The target was a harpin HrpZ family protein from Nocardia: MNYDDLVALNDPLEVGTRIAKAALDSQSDGTIESGEEREIAAKLVAWIIDQPPSVVPTPDDIARKSIELIIAEVTLTEITDKLRSGVMDRQERNRTEQGVRDAAEVMASKAKLSTTGATQAEITHAIQQGIEVLVDIYGGSS

The starting binder was a nanobody: DVQLQESGGGLVQAGGSLRLSCAASGSVSDFIVMGWWRQAPGKEREFVARIFINGGTQLADSVKGRFTISIDSAENTLALQMNRLKPEDTAVYYCFAQDLNKYWGQGTQVTVSS

Co-folded model of the target and the binder:
């Protein structure tokens, strides 16, 4: 995608919609079910709306937020059995969920994206690598 | 790119204590997980303790109640406090950190004499 073309829209919600669609389409091979896609898109829109009026998120900010949300939500779905297993109490489940969300934010911030516009391959790699790492850390390894 | 350096290893009598430290060249707050693994002679490397980005900790059953893992943000170090040491704790202890990549330190020898 071309960030200069996106900035020219002067419409952060339209930018967000386009970037979210590109990021979700990078996972079109069945990783994300359609109900989950809609929830992720809604969370991104909420985040854009919640930004202070003086701070307009850039296309790069929105791309990284989209990657973060997909990593977090897919990871939490992938480890659902562990979270609900009965060997993990409520406090431990909450810590794990927050850990996944905090880690996803860090991973998205470190994703290697082209400064003029993230490519589909870059978005795909960042999401898939992030999910793999977090499922390994939180999902079953100890 | 990231470098980890352990310190604090040595020789100690059974029942004694040691504190290991691991200095990181990057900020400790940027890692998803940091921890300690150890390798005794003739054995595979095994998990000891790890601390997650949100402050949660896990310890191996063999060290629960005796070892404590912590991060010192002011010193930018990971620490392992080892109390009531046993001869079976003798090993090379490796600092570990992970972001998108995994990083290992060079290891520090801990020897617990009976």
């Amino acid at each position: 995608m071309n960030y200069d073309d996106l900035v020219a829209l002067n419409d952060p919600l339209e930018v967000g919609t386009r970037i979210a669609k590109a990021a979700l389409d990078s996972q079109s091979d069945g990783t994300i079910e359609s109900g989950e896609e809609r929830e992720i898109a809604a969370k991104l829109v909420a985040w854009i709306i919640d930004q202070p009026p003086s701070v307009v998120p850039t296309p790069d900010d929105i791309a990284r937020k989209s990657i973060e949300l997909i990593i977090a939500e897919v990871t939490l779905t992938e480890i659902t059995d562990k979270l609900r297993s009965g060997v993990m109490d409520r406090q431990e489940r909450n810590r794990t969920e927050q850990g996944v969300r905090d880690a996803a934010e860090v991973m998205a911030s470190k994703a290697k994206l082209s400064t003029t516009g993230a490519t589909q391959a870059e978005i795909t790699h960042a999401i898939q690598q992030g999910i793999e790492v977090l499922v390994d850390i939180y999902g079953g390894s100890s | 790119d990231v470098q980890l350096q352990e310190s604090g290893g040595g020789l100690v009598q059974a029942g004694g204590s040691l504190r290991l430290s691991c200095a990181a060249s990057g900020s400790v707050s940027d890692f998803i997980v940091m921890g300690w693994w150890r390798q005794a002679p003739g054995k595979e490397r095994e998990f000891v303790a790890r601390i997650f980005i949100n402050g949660g900790t896990q310890l191996a059953d063999s060290v629960k109640g005796r070892f404590t893992i912590s991060i010192d943000s002011a010193e930018n170090t990971l620490a392992l406090q080892m109390n009531r040491l046993k001869p079976e704790d003798t090993a090379v202890y490796y600092c570990f950190a992970q972001d998108l990549n995994k990083y290992w330190g060079q290891g520090t020898q801990v020897t617990v004499s009976s």

All structures and binding outcomes described here were computed, and none was measured.

The first candidate carried the replacement D99I in CDR3 (residues are numbered sequentially along each chain, not by an antibody scheme). The binder's Asp99 had formed a salt bridge with the target's Lys110. Predicted affinity increased, and this candidate became the template for further changes. Ile99 rested against Lys110, while the binder's Asp30 traded a backbone hydrogen bond to that lysine for a salt bridge, and its Ile53 lost contact with the target's Val106. Lysine has a long hydrocarbon stem beneath its charged tip, so the gain may have come from covering the stem while another residue paired with the charge.

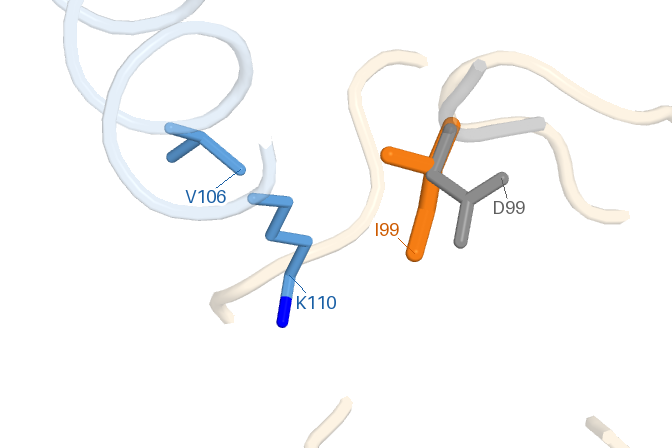
D99I beside the target's Val106 and Lys110, with the old side chain in gray, the new one in orange and target residues in blue. These views use one predicted model apiece and draw its polar contacts as dashes; the description keeps to bonds found in a majority of the models.

Next came N54T/Q58V in CDR2. Asn54 had hydrogen-bonded to the backbone of the target's Arg95 and lain against Gly99, while Gln58 had hydrogen-bonded to the target's C-terminal Ser142. Predicted affinity decreased sharply, and no reliable bound arrangement emerged. Threonine branches close to the backbone and valine's side chain cannot hydrogen-bond, so either replacement might have broken a useful polar link.

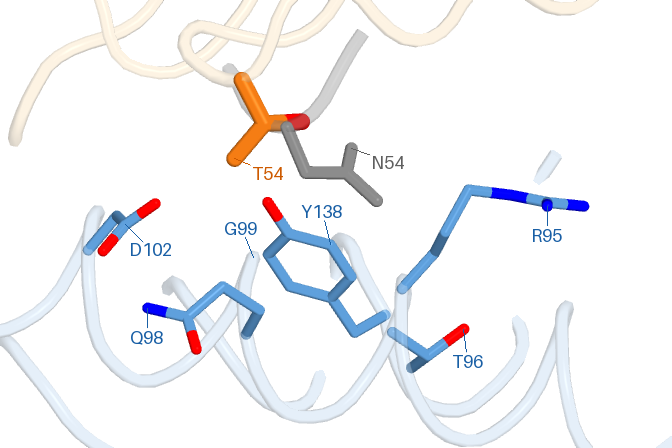
N54T among the target's Arg95, Thr96, Gly99 and Asp102.

I32F enlarged a CDR1 residue that sat on a hydrophobic patch formed by the target's Ala103, Met107, Leu134 and Ile137. The result was a large decrease in predicted affinity. The binder could not be placed with confidence, perhaps because a rigid aromatic ring needed more room than these helical residues left.

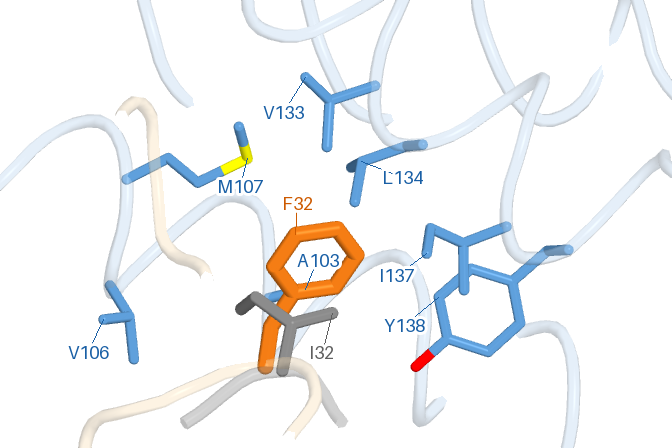
I32F facing the target's Ala103, Met107, Leu134 and Ile137.

With Q58Y, a tyrosine took the place of the binder glutamine that hydrogen-bonded to the target's Ser142. Predicted affinity decreased. Tyr58 found no lasting partner on the target, which suggested that a polar contact had been given up with nothing in return.

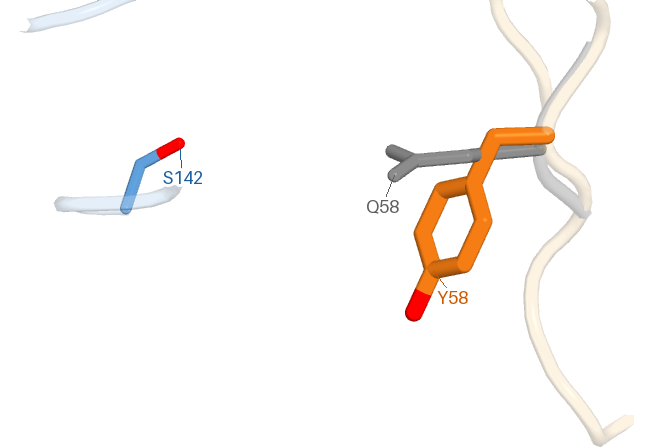
Q58Y near the target's Ser142.

I32F/L100V combined the phenylalanine on the hydrophobic patch with a shorter side chain in CDR3, where Leu100 had leaned on the target's Met107 and Gln129. This candidate showed a steep decrease in predicted affinity and gave no trustworthy complex. Since I32F had done the same alone, the effect of Val100 could not be read.

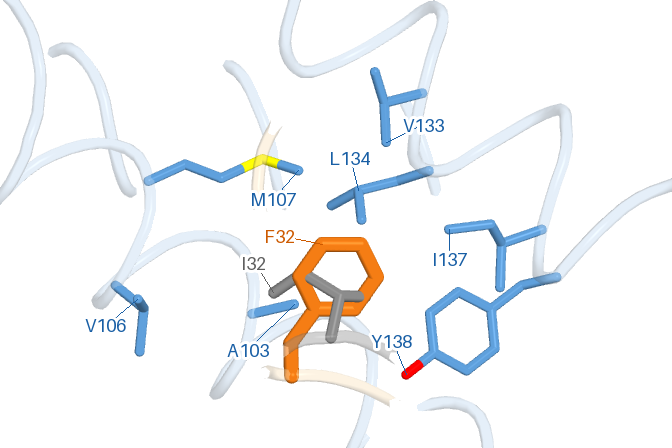
The I32F replacement of this pair, with the target's Ala103, Val106, Met107 and Ile137.

I32V/I99D trimmed the binder's Ile32, on that same patch, by a methyl group and put aspartate back where Ile99 touched the target's Lys110. Predicted affinity decreased greatly, leaving the binding geometry uncertain. Both replacements removed nonpolar surface, possibly more than this template could spare.

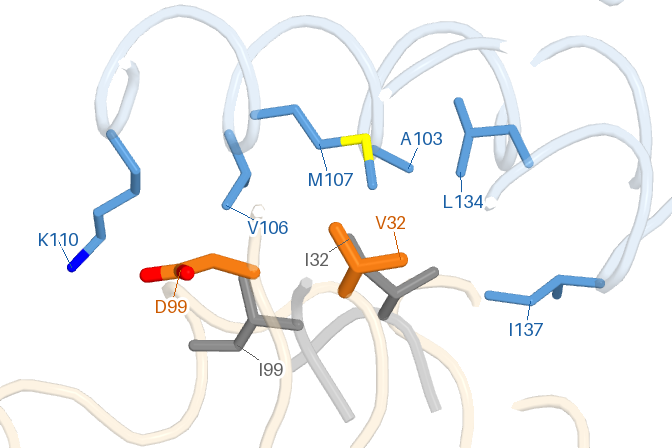
I32V/I99D with the target's Ala103, Met107, Lys110 and Ile137.

R50L changed a CDR2 arginine that only grazed the target's Ile137 and Ser142. A large decrease in predicted affinity followed, with no dependable placement of the binder. Such light contacts did not explain a loss of this size.

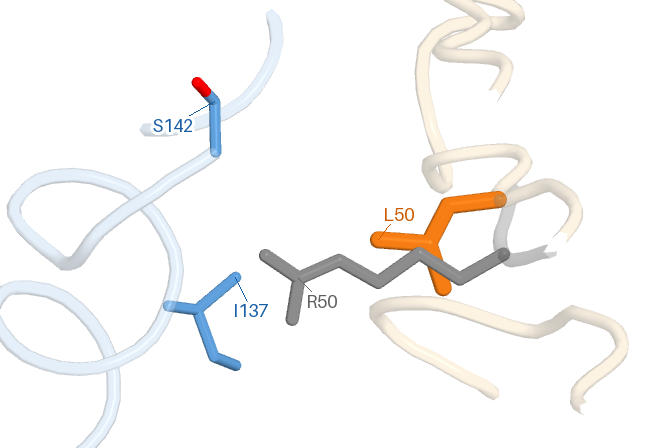
R50L near the target's Ile137 and Ser142.

In V33F/I53V, one binder side chain grew and another shrank. Val33 in CDR1 had touched the target's Ile137, and Ile53 in CDR2 had lain along a target helix at Gly99, Asp102 and Ala103. Predicted affinity decreased steeply, and the complex was too uncertain to inspect. Crowding by the ring and poorer coverage of the helix were both plausible, but neither replacement was tried alone.

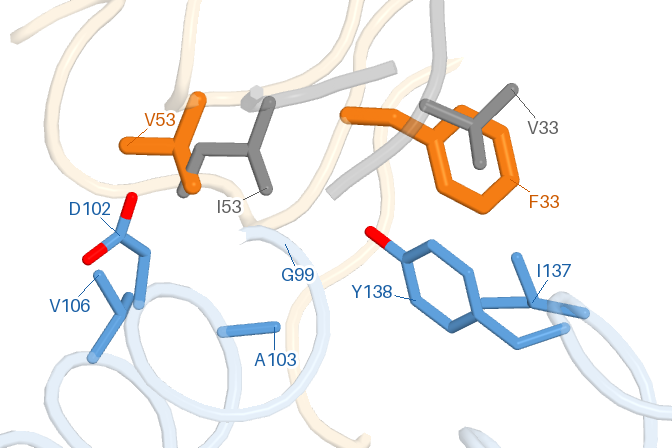
V33F/I53V with the target's Gly99, Asp102, Ala103 and Ile137.

L100Y put an aromatic ring and a hydroxyl where the binder's leucine had met the target's Met107 and Gln129. Predicted affinity increased, making this candidate, with both Ile99 and Tyr100, the template. The tyrosine kept the leucine's partners, reached the target's Lys110 and hydrogen-bonded to the backbone of Met107. Elsewhere, the binder's Ile53 exchanged its contact with the target's Gly99 for one with Val106. Tyrosine probably suited this site because it offered a broad face to the long side chains around it and a polar tip to the backbone.

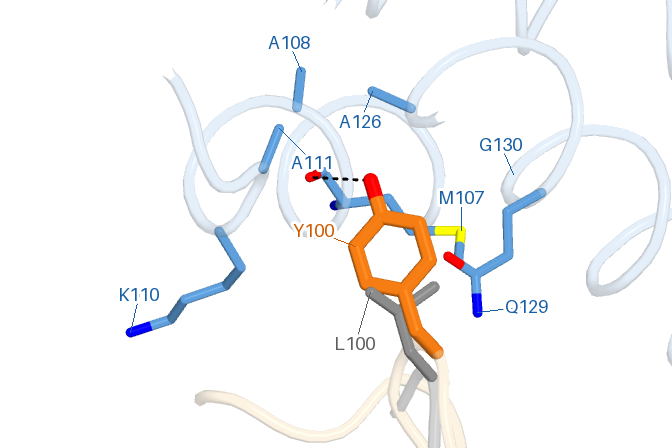
L100Y among the target's Met107, Lys110, Ala111, Ala126 and Gln129.

I32V/I99D was then applied to this template, in which Ile32 touched the target's Ala103, Met107 and Ile137, and Ile99 touched its Lys110. The pair brought an increase in predicted affinity and was carried forward in the new template. Val32 kept the isoleucine's contacts and added the target's Val106 and Leu134. Asp99 both lay against Lys110 and formed a salt bridge with it, as the binder's Asp30 gave up its own. The binder's Arg50 gained a hydrogen bond to the backbone of the target's Ile137, while Tyr100 reached the target's Ala111 and hydrogen-bonded to the backbone of Ala126.

This candidate differed from the earlier I32V/I99D candidate only at position 100, so the pair's effect depended on the tyrosine. One reading is that, with Tyr100 anchoring CDR3, a smaller residue at 32 let the binder settle closer, although the shares of Val32 and Asp99 were not separated.

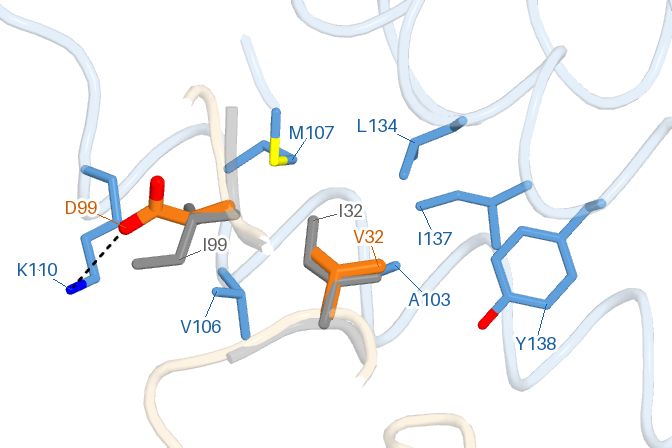
I32V/I99D with the target's Ala103, Val106, Met107, Lys110, Leu134 and Ile137.

G56F added a large side chain at a CDR2 glycine that had no persistent contact with the target. Predicted affinity was essentially unchanged, and the template stayed as it was. Phe56 merely brushed the target's Arg95, apparently at a rim with room for a ring but little to bury it.

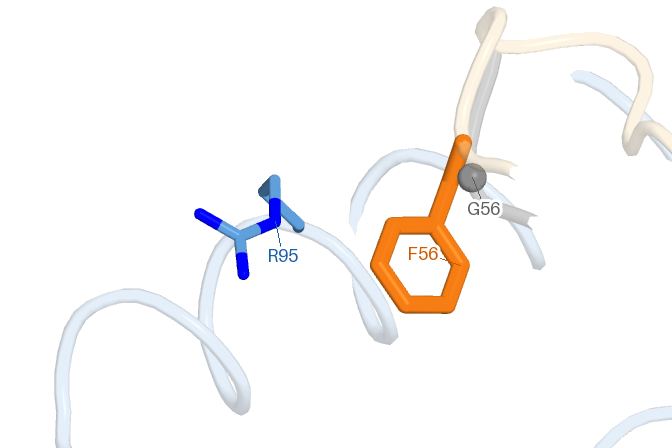
G56F beside the target's Arg95.

Q98Y replaced a CDR3 glutamine that lightly touched the target's Val133 and Ile137. Predicted affinity decreased sharply, and no convincing complex was obtained. The glutamine's faint contacts offered little explanation, though the ring may have been too bulky for the space next to that helix.

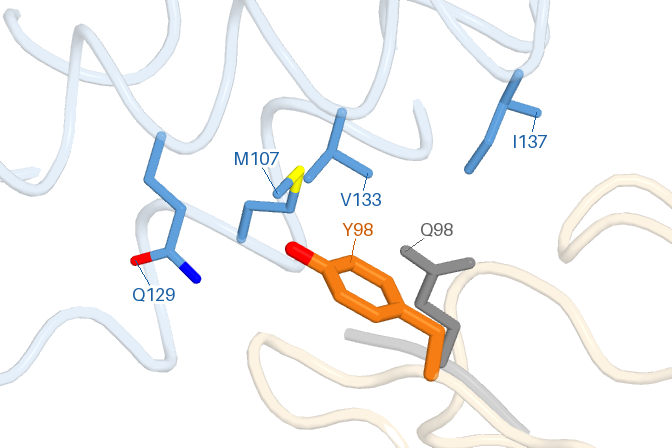
Q98Y with the target's Met107, Gln129, Val133 and Ile137.

S29D/G56F paired the ring at the binder's otherwise unengaged position 56 with an acid in CDR1, where Ser29 had skimmed the target's Val106. Predicted affinity held about level, and the pair was not kept. Phe56 lay against the target's Arg95, while Asp29 had no steady partner. The binder's Asp30 gained a backbone hydrogen bond to the target's Lys110, and Tyr100 lost touch with the target's Ala111. These shifts were presumably minor or cancelled out.

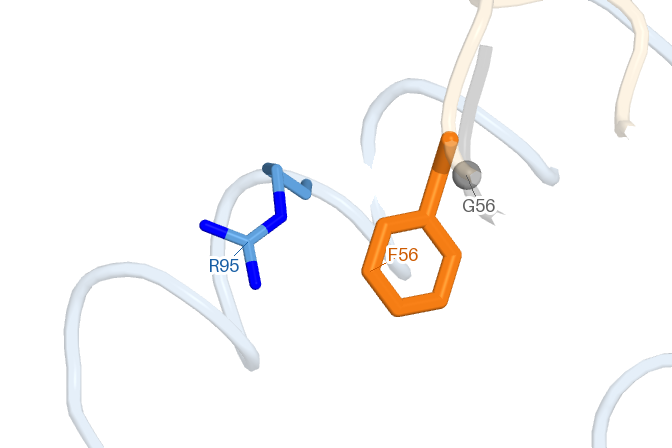
The G56F replacement of this pair, next to the target's Arg95.

S29D was also tried alone, replacing the serine at the edge of the target's Val106. There was no appreciable change in predicted affinity. Asp29 again made no lasting contact, and the same shifts appeared at the binder's Asp30 and Tyr100, so they did not require Phe56.

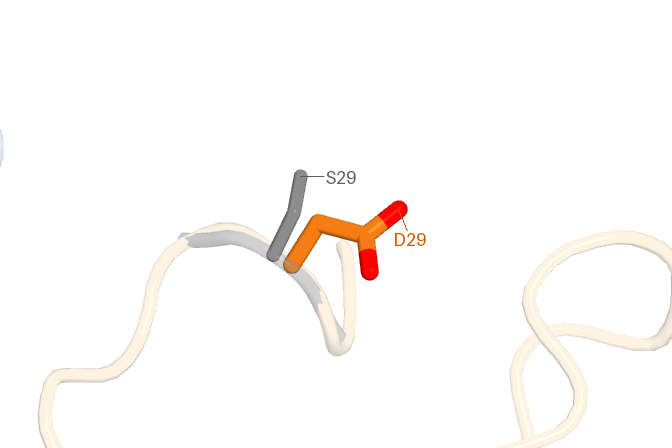
S29D, with no target residue close enough to be drawn.

M34T/G56F changed Met34 in CDR1 and Gly56 in CDR2, neither of which consistently touched the target. Predicted affinity stayed close to the template's. Thr34 remained out of contact and Phe56 rested on the target's Arg95. The binder's Asp30 gained its backbone hydrogen bond to the target's Lys110, while Arg50 lost its bond to the target's Ile137. Once again, a ring next to Arg95 brought no evident benefit.

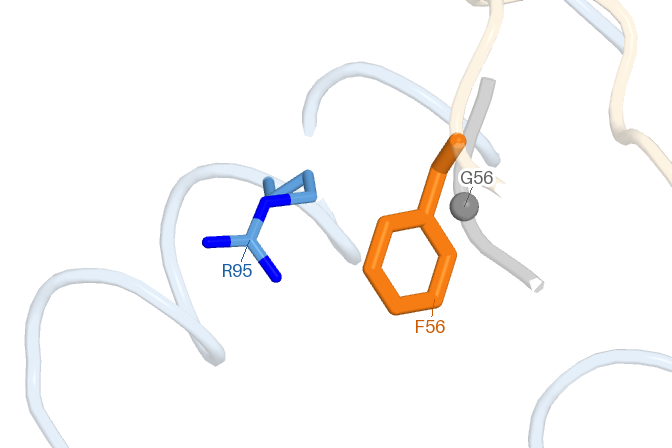
G56F from the M34T/G56F candidate, with the target's Arg95.

F52K/Q98M altered the CDR2 phenylalanine that covered the target's Ile137 and Tyr138, along with the CDR3 glutamine that grazed Val133 and Ile137. The decrease in predicted affinity was large. Lys52 still reached Ile137 and Tyr138, and Met98 sat against Val133. However, the binder's Val32 lost the target's Leu134 and Ile137, and Arg50 lost its hydrogen bond to the target backbone. Putting a charge on a hydrophobic surface was a likely cost, but the methionine could also have contributed.

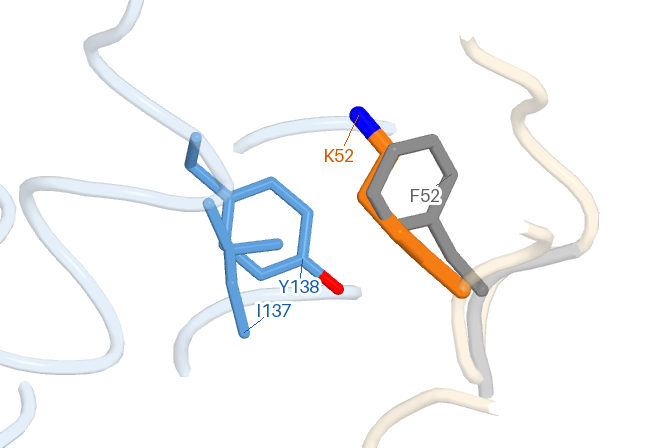
F52K against the target's Ile137 and Tyr138.

V32A/Y100W shrank the binder's valine on the hydrophobic patch and enlarged the tyrosine that bridged the backbones of the target's Met107 and Ala126. Predicted affinity remained about the same, so the template was retained. Ala32 only brushed the target's Ala103, Leu134, Ile137 and Tyr138. Trp100 kept most of the tyrosine's contacts, including the hydrogen bond to Met107, and gained a backbone hydrogen bond with Gln129, but lost the Lys110 contact and the bond to Ala126. The larger ring may have offset thinner packing at 32, or each replacement may have mattered little.

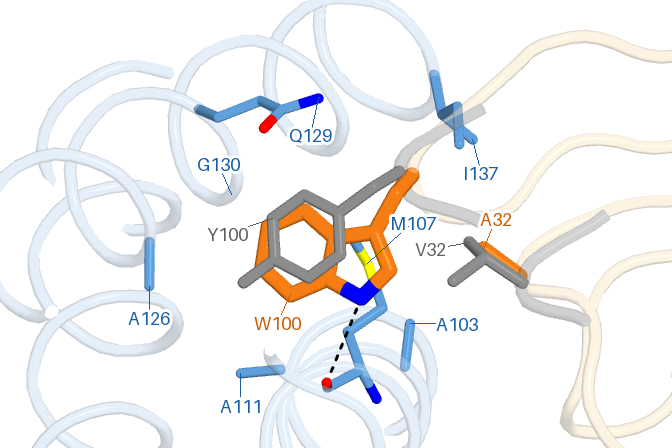
V32A/Y100W with the target's Ala103, Met107, Ala126, Gln129 and Ile137.

The best design overall was the candidate made by adding I32V/I99D after L100Y: DVQLQESGGGLVQAGGSLRLSCAASGSVSDFVVMGWWRQAPGKEREFVARIFINGGTQLADSVKGRFTISIDSAENTLALQMNRLKPEDTAVYYCFAQDYNKYWGQGTQVTVSS

Because position 99 had returned to aspartate, it differed from the starting nanobody only by I32V/L100Y. Its predicted affinity had increased greatly over the start, and its interface was modelled with confidence.

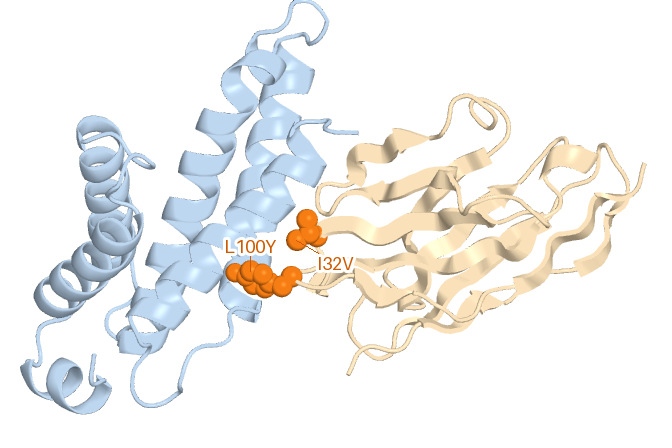
The whole final complex, with the target in pale blue, the binder in pale orange and the side chains that differ from the start as orange spheres.

For this target, the predictions favored a close hydrophobic fit to the helical surface around Ala103, Met107, Leu134 and Ile137, supported by hydrogen bonds to the target's backbone. At binder position 100 they favored a large aromatic residue able to donate a hydrogen bond: tyrosine improved on leucine, and tryptophan was tolerated alongside Ala32. Position 32 called for a compact aliphatic side chain, with valine in the best design. The target's Lys110 was paired with an acid in each template, either the binder's Asp30 or its Asp99, and the combination of Val32 and Asp99 was favored only once Tyr100 was present.

In CDR2, the favored design kept aromatic Phe52 over the target's Ile137 and Tyr138, aliphatic Ile53 along the target's Asp102, Ala103 and Val106, and Arg50 and Asn54 as hydrogen-bond donors to the target backbone. The predictions argued against phenylalanine at binder position 32, leucine at 50 and tyrosine at 58 or 98, and against the pairs N54T/Q58V, V33F/I53V and F52K/Q98M. The replacements tried at 29, 34 and 56 made little difference, but as the binder's Arg50 and Gln98 showed, a light contact did not always mean that a residue was free to change.